Student: The target is a BON domain-containing protein from a Caldilineaceae bacterium, possibly just one domain of it. Its sequence is: MRWFGTNYADERLVIEAESALAEDVVLNDIGGLGVTSNKGIVSLIGTVNSERERNHAEDAVRNALQRASLKHEQIVNNLAIR

The binder is an antibody Fv, numbered sequentially along each chain, and it starts as: VH: EVQLQQSGPELVQPGASVKISCKTSGYDFLSFSLHWVKQSHGKSLEWIGGILPLFGATSYKQSFKDKATLTVDKSSSTAYMELNSLTSEDSAVYYCATYKHEYWGQGTLVTVSA VL: DILLTQSPAILSVSPGERVSFSCRASQSAGHLFHWFQQRINGSPRLLIEYVSYLASGIPSRFSGSGSGTDFTLTINSVESEDIADYYCQQLYNTLFTFGSGTKLEIK

Predicted complex (target, then binder):
């Protein structure tokens, strides 16, 4: 019998997160944005201008993933403040 | 069910202003951006701008920054677009649309009399 | 700004035929690229998101492909309800750009 583990749509998670950030009207310019996902762990890297922007970016991604009904394990927010 | 209901047609004179409403229901209005799109007679679609209702933050296409003003009323889940200094080139159908343009209003015809 | 040029402006085909819509971007701006359908007297309707992902409720006869500056929408067997205008769209740095549109006519 073949075992099927939990599958995450990592490619879709990345695209959806990128789209949410690209469309966001609060975020003026995210420097060096990188989004990756591995087994549902969605990681954000890059630079923003404030802690408020850093927190908003994570919320925008979380809201977008939930709206799209995309399962994920967590969002790891590694955005740095410049 | 997501629904966007726009205000009715407008016939206005050159130089006037008009304010179009977009009443929303069926989704989290505060947390997701709402967008406006112009469709000129013929068939062109042109993005005007978007607003995030929670903060009232806006983004505009450059050509519309002095033409359009986007606002919201949070308590009624309603978005507004005001167009100022109307000319015949502003005659078009105007749509509101949700985040990712997934759901659209029925459109509002604005006719600027020559 | 990115310019999206759709060709041809009008496609005329018979029911059951395979048809492809072309959209060319003036420069490469990524994969946040979408297709919309607009029937006569209707509002635009999302068909394809992110180049190739079918939107909810859209029939499987629709598909999308492409990369870089060249993108294609395909209907593998055209039906009469597919009579509409079709638009491509690109999202880049909060800016949405729509293509010029292609009208599909059924013979």
């Amino acid at each position: 019998m073949r075992w099927f583990g939990t599958n995450y749509a990592d490619e879709r998670l990345v695209i959806e997160a990128e789209s949410a950030l690209a469309e966001d009207v609060v975020l003026n310019d995210i420097g060096g944005l990188g989004v990756t996902s591995n087994k549902g762990i969605v990681s954000l890297i890059g630079t923003v201008n404030s802690e408020r922007e850093r927190n908003h970016a994570e919320d925008a991604v979380r809201n977008a993933l939930q709206r799209a009904s995309l399962k994920h394990e967590q969002i790891v927010n590694n955005l740095a403040i410049r | 069910e997501v629904q966007l209901q726009q205000s009715g047609p407008e016939l206005v004179q050159p130089g006037a202003s008009v304010k179009i409403s977009c009443k929303t229901s069926g989704y989290d209005f505060l947390s997701f951006s709402l967008h406006w799109v112009k469709q000129s007679h013929g068939k062109s679609l042109e993005w005007i701008g978007g607003i995030l209702p929670l903060f009232g933050a806006t983004s505009y296409k450059q050509s519309f920054k002095d033409k359009a003003t986007l606002t919201v009323d949070k308590s009624s889940s309603t978005a507004y677009m005001e167009l100022n200094s109307l000319t015949s080139e502003d005659s078009a159908v105007y749509y509101c649309a949700t985040y990712k343009h997934e759901y659209w209003g029925q459109g509002t015809l604005v006719t600027v009399s020559a | 700004d990115i310019l999206l040029t759709q060709s041809p402006a009008i496609l005329s085909v018979s029911p059951g035929e395979r048809v492809s819509f072309s959209c060319r971007a003036s420069q490469s701006a990524g994969h946040l690229f979408h297709w919309f359908q607009q029937r006569i007297n209707g509002s635009p309707r999302l068909l394809i998101e992110y180049v190739s992902y079918l939107a909810s409720g859209i029939p499987s006869r629709f598909s999308g492909s492409g990369s870089g500056t060249d993108f294609t929408l395909t209907i593998n067997s055209v039906e009469s309800e597919d009579i509409a205008d079709y638009y491509c769209q690109q999202l880049y740095n909060t800016l949405f750009t729509f293509g010029s549109g292609t009208k599909l006519e059924i013979k």

Where is the site?

Tutor: Mainly on the target's helical stretch from E11 to E23, the loop D24 to V26, and helical residues including H56, N63 and R67. Every structure and binding effect we discuss is a computed prediction, not a measurement.

Student: Heavy-chain S33, in CDR-H1, hydrogen-bonds to target E23. With S33H, would the binder hold on more firmly?

Tutor: Yes, more firmly, by prediction, and this becomes the incumbent. Histidine lies against target E23, D24 and V25 and hydrogen-bonds to the V25 backbone. Its longer reach probably outweighs losing the serine's bond and heavy-chain Y99's contacts with target A20 and E23.

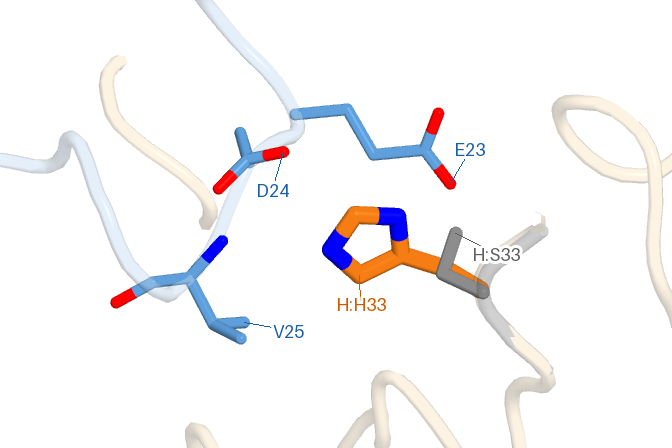
Heavy-chain S33H beside target E23, D24 and V25, with the old side chain gray, the new one orange and target residues blue. In every panel, a dashed line is a polar contact in that particular model; only those that persist from model to model count as bonds in the text.

Student: Heavy-chain H33, G50 and S59 all meet target V25, G50 only faintly, and F55 rests on target V26 and H56. After H33N+G50I+F55D+S59L, how well does it bind?

Tutor: Probably far less well, and no reliable pose emerges. Removing two rings from the target's loop may be costly, but the substitutions cannot be judged separately.

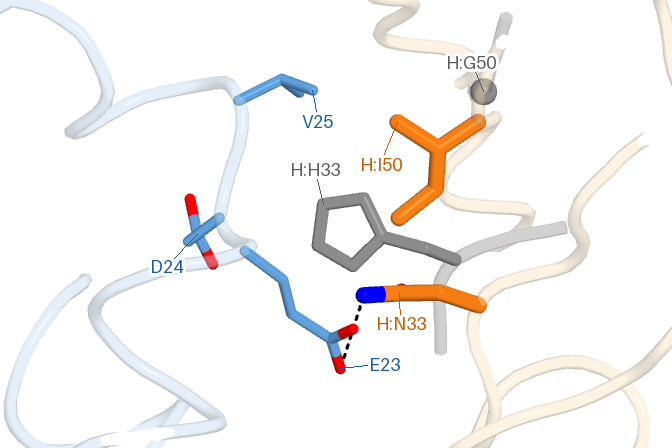
Heavy-chain H33N and G50I near target E23, D24 and V25.

Student: Heavy-chain S59 touches target V25, and E102 forms a salt bridge with target R67. Light-chain L32 meets target S19, and L91 meets A22 and E23. Does heavy-chain S59Q+E102K with light-chain L32I+L91V help or hurt?

Tutor: It hurts badly in the prediction, leaving the pose uncertain. Lysine could repel target R67, and side chains branching nearer the backbone may fit the helix poorly.

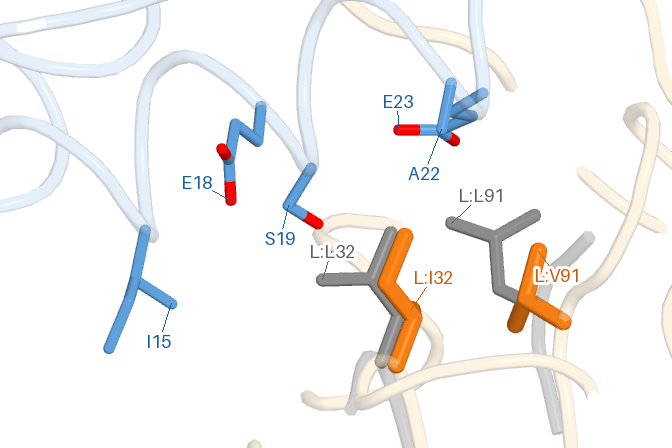
Light-chain L32I and L91V, overlaid on the earlier pose, near target S19, A22 and E23.

Student: Would light-chain L91R alone, replacing that CDR-L3 leucine against target A22 and E23, improve on the incumbent?

Tutor: No, it is a large predicted setback, with no dependable pose. Target E23 might seem to invite a positive charge, but this spot probably lacks room for a long, charged side chain.

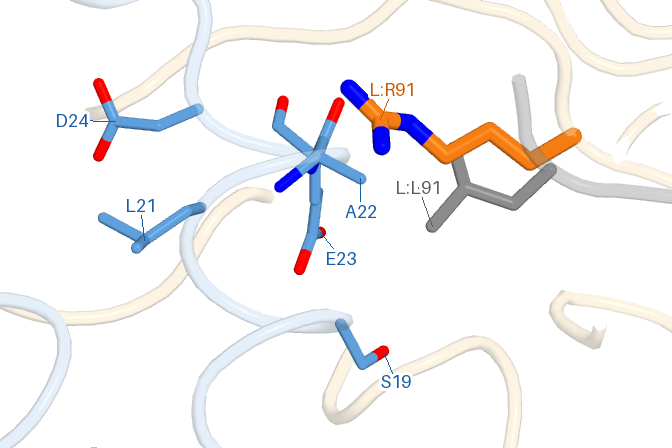
Light-chain L91R, overlaid on the earlier pose, near target A22 and E23.

Student: Heavy-chain H35 hydrogen-bonds to target E23. Light-chain L32 touches target S19, and T94 bonds backbone to backbone with A22. Does heavy-chain H35Y with light-chain L32R+T94D improve the fit?

Tutor: No, predicted binding worsens sharply, and the binder cannot be placed with confidence. Tyrosine may crowd target E23, and aspartate adds negative charge nearby, though neither is isolated.

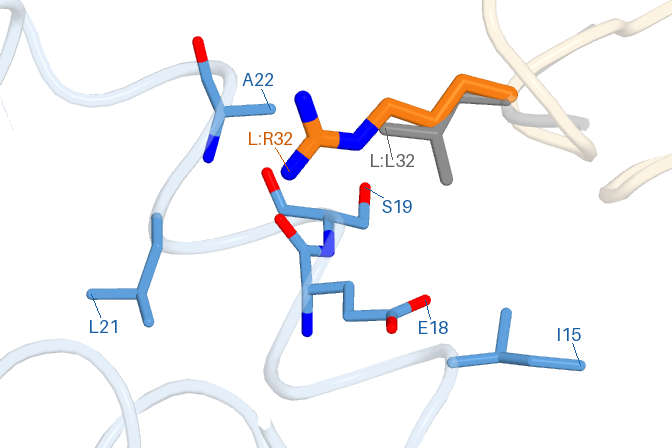
Light-chain L32R, overlaid on the earlier pose, near target I15, S19 and A22.

Student: Heavy-chain S31 grazes target N63, S59 touches target V25, and light-chain Y53 covers target R12 and I15. How does heavy-chain S31N+S59P with light-chain Y53V compare with the incumbent in affinity?

Tutor: It falls far short in the prediction, without a trustworthy pose. Valine offers less surface than tyrosine, and proline may distort CDR-H2.

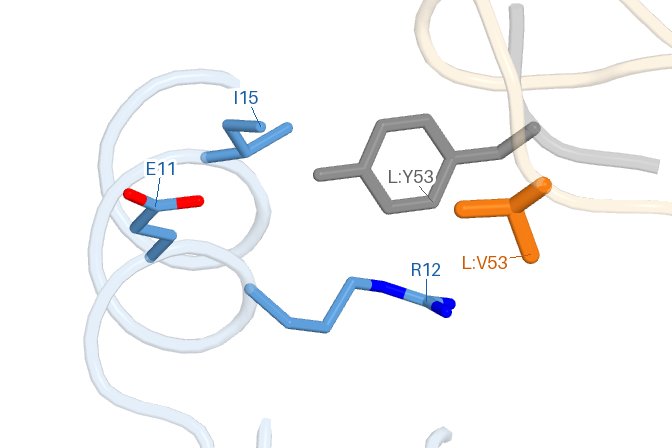
Light-chain Y53V near target R12 and I15.

Student: Heavy-chain H33 and F55 contact the target's loop, and K100, in CDR-H3, forms a salt bridge with target E16. Would H33K+F55T+K100N tighten the hold?

Tutor: No, the predicted hold is much weaker and the pose unresolved. Both rings and the charge pairing disappear together, and any of those losses could matter.

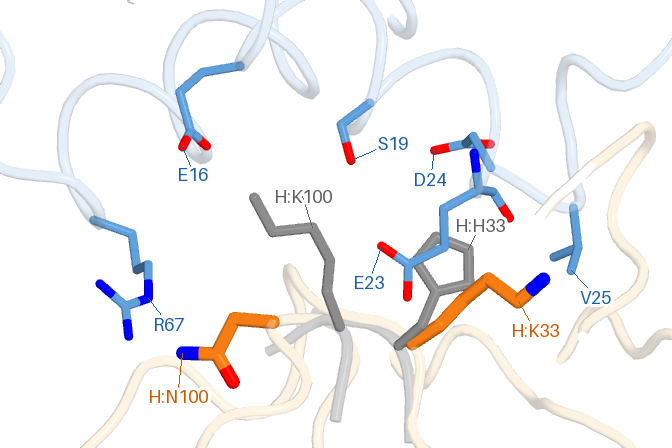
Heavy-chain H33K and K100N, overlaid on the earlier pose, near target E16, E23 and V25.

Student: Heavy-chain T58 skims target V25, K100 pairs with target E16, and Y103 brushes target R67. How well does T58G+K100G+Y103L bind?

Tutor: Probably much less well, with no clear placement. Glycine cannot supply the salt bridge, and the added flexibility may loosen both CDRs.

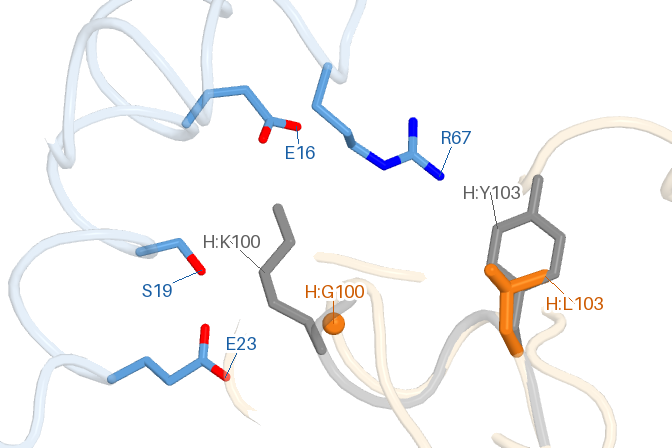
Heavy-chain K100G and Y103L, overlaid on the earlier pose, near target E16 and R67.

Student: Heavy-chain F55 meets target V26 and H56, Y99 leans on target R67, and Y103 brushes it. Light-chain F96 lies against target E23. Does heavy-chain F55Y+Y99A+Y103Q with light-chain F96P help or hurt?

Tutor: It is predicted to hurt greatly, and the pose is unreliable. Stripping the rings beside target R67 and E23 may leave gaps, but this round cannot assign blame.

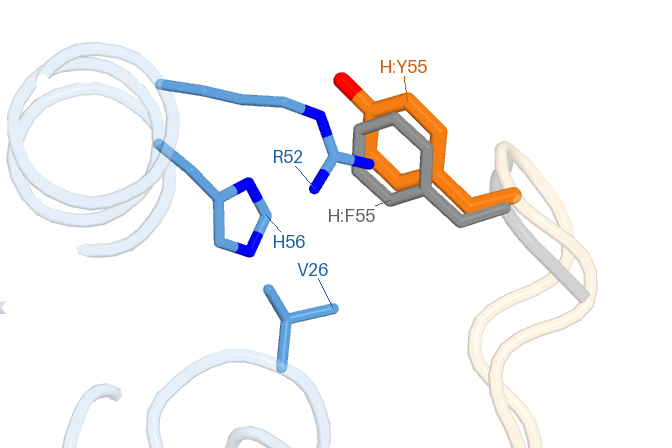
Heavy-chain F55Y, overlaid on the earlier pose, near target V26 and H56.

Student: Heavy-chain S31 grazes target N63, F55 meets target V26 and H56, and light-chain T94 has its backbone bond to target A22. Would heavy-chain S31D+F55Y with light-chain T94S be an improvement?

Tutor: Yes, a predicted improvement, and the new incumbent. Heavy-chain D31 sits more fully against target N63, and Y55 keeps the ring's contacts, so F55Y is unlikely to explain the previous round by itself. Light-chain S94 keeps the backbone bond, adds another to the target A22 backbone and touches N28, while light-chain Y53 loses target I15. The added polar contacts may help, but the credit is shared.

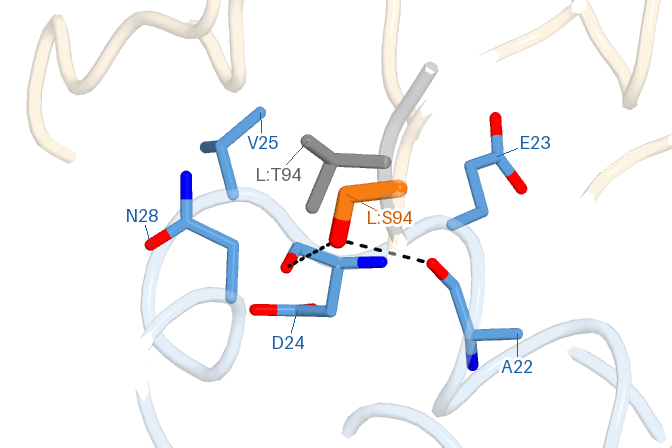
Light-chain T94S near target A22 and N28.

Student: Light-chain L32, in CDR-L1, now rests on target I15 and S19. Does L32R alone improve complementarity?

Tutor: No, modelled binding worsens greatly. Arginine touches target S19 and A22 but leaves I15, and heavy-chain E102 loses its bridge to target R67. This patch probably prefers a compact, nonpolar partner.

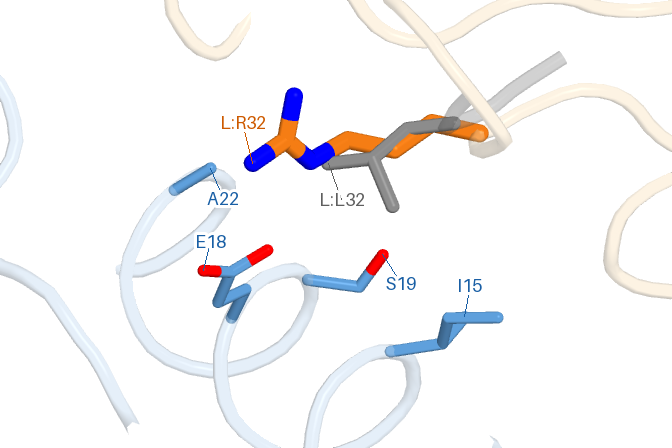
Light-chain L32R near target I15, S19 and A22.

Student: Heavy-chain Y99 leans on target R67, while heavy-chain L34 and H101 and light-chain N93 make no lasting target contact. How does heavy-chain L34V+Y99L+H101L with light-chain N93K compare?

Tutor: It outperforms the incumbent in the prediction and replaces it. Heavy-chain L99 still meets target R67, the other new residues stay off the target, and the heavy-chain E102 bridge is lost. The contacts do not explain the gain.

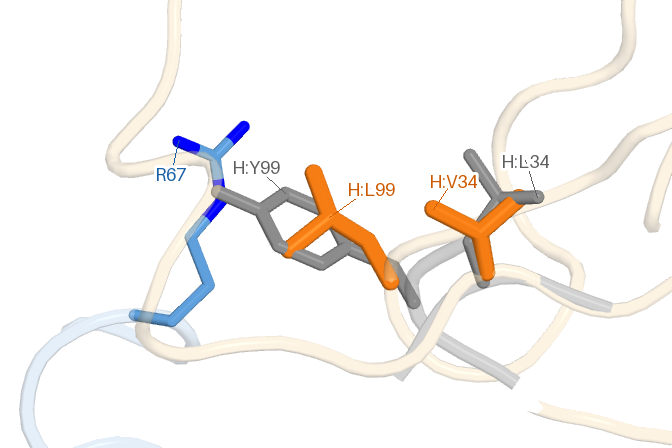
Heavy-chain Y99L and L34V, shown with target R67.

Student: Heavy-chain T58 skims target V25, and light-chain H31 skims target I15. Light-chain L91 meets target A22 and E23, and F96 meets E23. Would heavy-chain T58D with light-chain H31Y+L91M+F96Y hold more firmly?

Tutor: No, far less firmly by prediction, with no credible pose. Even mild changes around target E23 may disturb a close fit, though the other substitutions could be responsible.

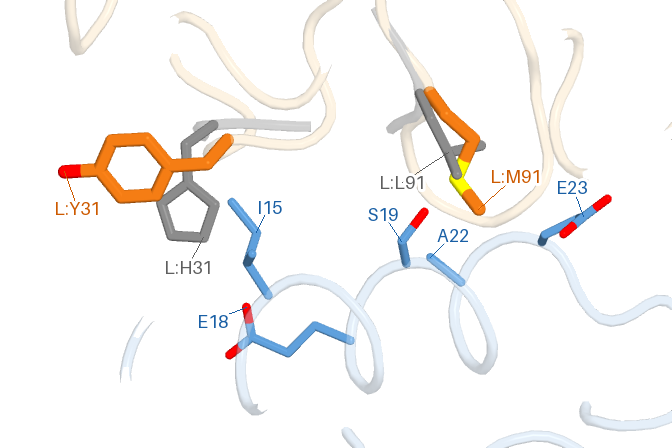
Light-chain L91M and H31Y, overlaid on the earlier pose, near target I15, A22 and E23.

Student: Heavy-chain L52 lightly touches the target's loop and H56, T58 skims target V25, and K100 pairs with target E16. After L52M+T58N+K100G, how well does it bind?

Tutor: Probably far less well, and its placement is uncertain. Every variant lacking that lysine fares badly, which suggests the bridge matters, but each carries other substitutions.

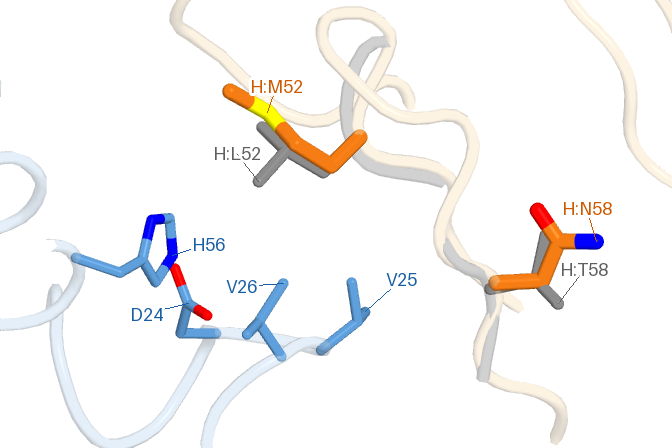
Heavy-chain L52M and T58N, overlaid on the earlier pose, near target V25, V26 and H56.

Student: Heavy-chain L99 touches target R67, while heavy-chain L30 and light-chain L95 have no persistent target contact. Does heavy-chain L30T+L99F with light-chain L95I help or hurt?

Tutor: Neither: predicted binding is about the same, so the incumbent stays. Heavy-chain F99 keeps target R67, K100 gains target S19 and E23, and E102 regains its bridge. Extra contacts need not mean a better design.

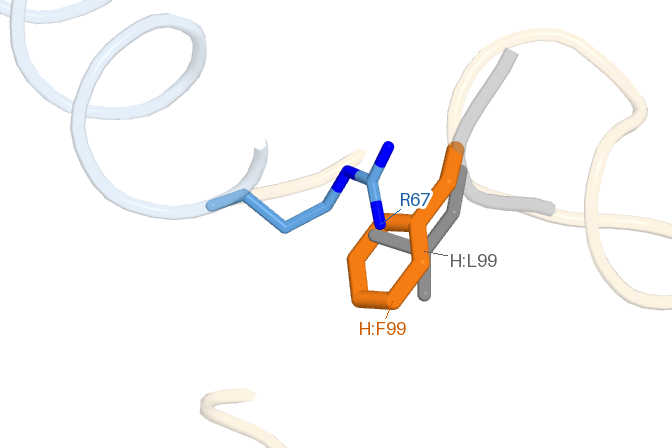
Heavy-chain L99F beside target R67.

Student: Heavy-chain T58 skims target V25. Light-chain L32 rests on target I15 and S19, and Y50, in CDR-L2, spans target R12, I15, E16 and S19, hydrogen-bonding to the last two. Would heavy-chain T58P with light-chain L32F+Y50H improve on the incumbent?

Tutor: No, it is a large predicted setback. Light-chain H50 retains only target I15 and the E16 bond, while F32 leaves I15 and lies along E18, S19 and A22. Heavy-chain P58 has no stable contact. Thinner coverage of that end of the helix is a plausible cause.

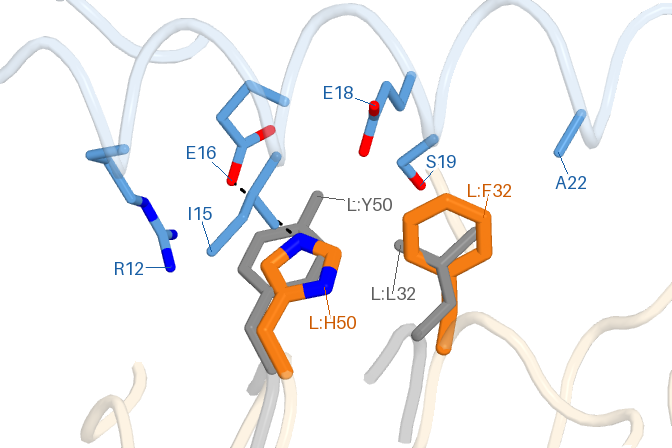
Light-chain Y50H and L32F near target R12, I15, E16 and S19.

Student: Which design is best overall?

Tutor: The one carrying heavy-chain S31D+S33H+L34V+F55Y+Y99L+H101L and light-chain N93K+T94S. Its predicted binding is far better than the start's, with a confidently modelled interface. Its sequence is: VH: EVQLQQSGPELVQPGASVKISCKTSGYDFLDFHVHWVKQSHGKSLEWIGGILPLYGATSYKQSFKDKATLTVDKSSSTAYMELNSLTSEDSAVYYCATLKLEYWGQGTLVTVSA VL: DILLTQSPAILSVSPGERVSFSCRASQSAGHLFHWFQQRINGSPRLLIEYVSYLASGIPSRFSGSGSGTDFTLTINSVESEDIADYYCQQLYKSLFTFGSGTKLEIK

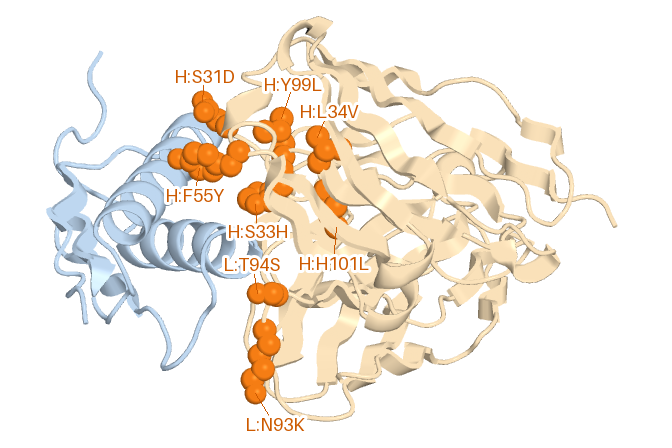
The final complex, with the target pale blue, the binder pale orange and side chains differing from the start as orange spheres.

Student: So what does this target want from a binder?

Tutor: Along the helix, the predictions favor light-chain Y50, whose ring and hydroxyl suit the stretch from target R12 to S19, and leucines at light-chain 32 and 91. Opposite charges complete that face: heavy-chain K100 for target E16, and light-chain E49 for target R12. Target E23 takes a hydrogen bond from heavy-chain H35 and cover from light-chain F96, while a small polar residue at light-chain 94 bonds to the target A22 backbone.

At the target's loop, they favor histidine at heavy-chain 33 and an aromatic ring at heavy-chain 55. Target N63 accommodates heavy-chain D31 and F32. Target R67 accepts leucine or an aromatic at heavy-chain 99, and its salt bridge appears dispensable.

The clearest thing to avoid is arginine at light-chain 32 or 91, since each alone sharply weakens predicted binding. Removing heavy-chain K100 or shrinking the interface rings also looks risky, though that evidence comes only from combined substitutions.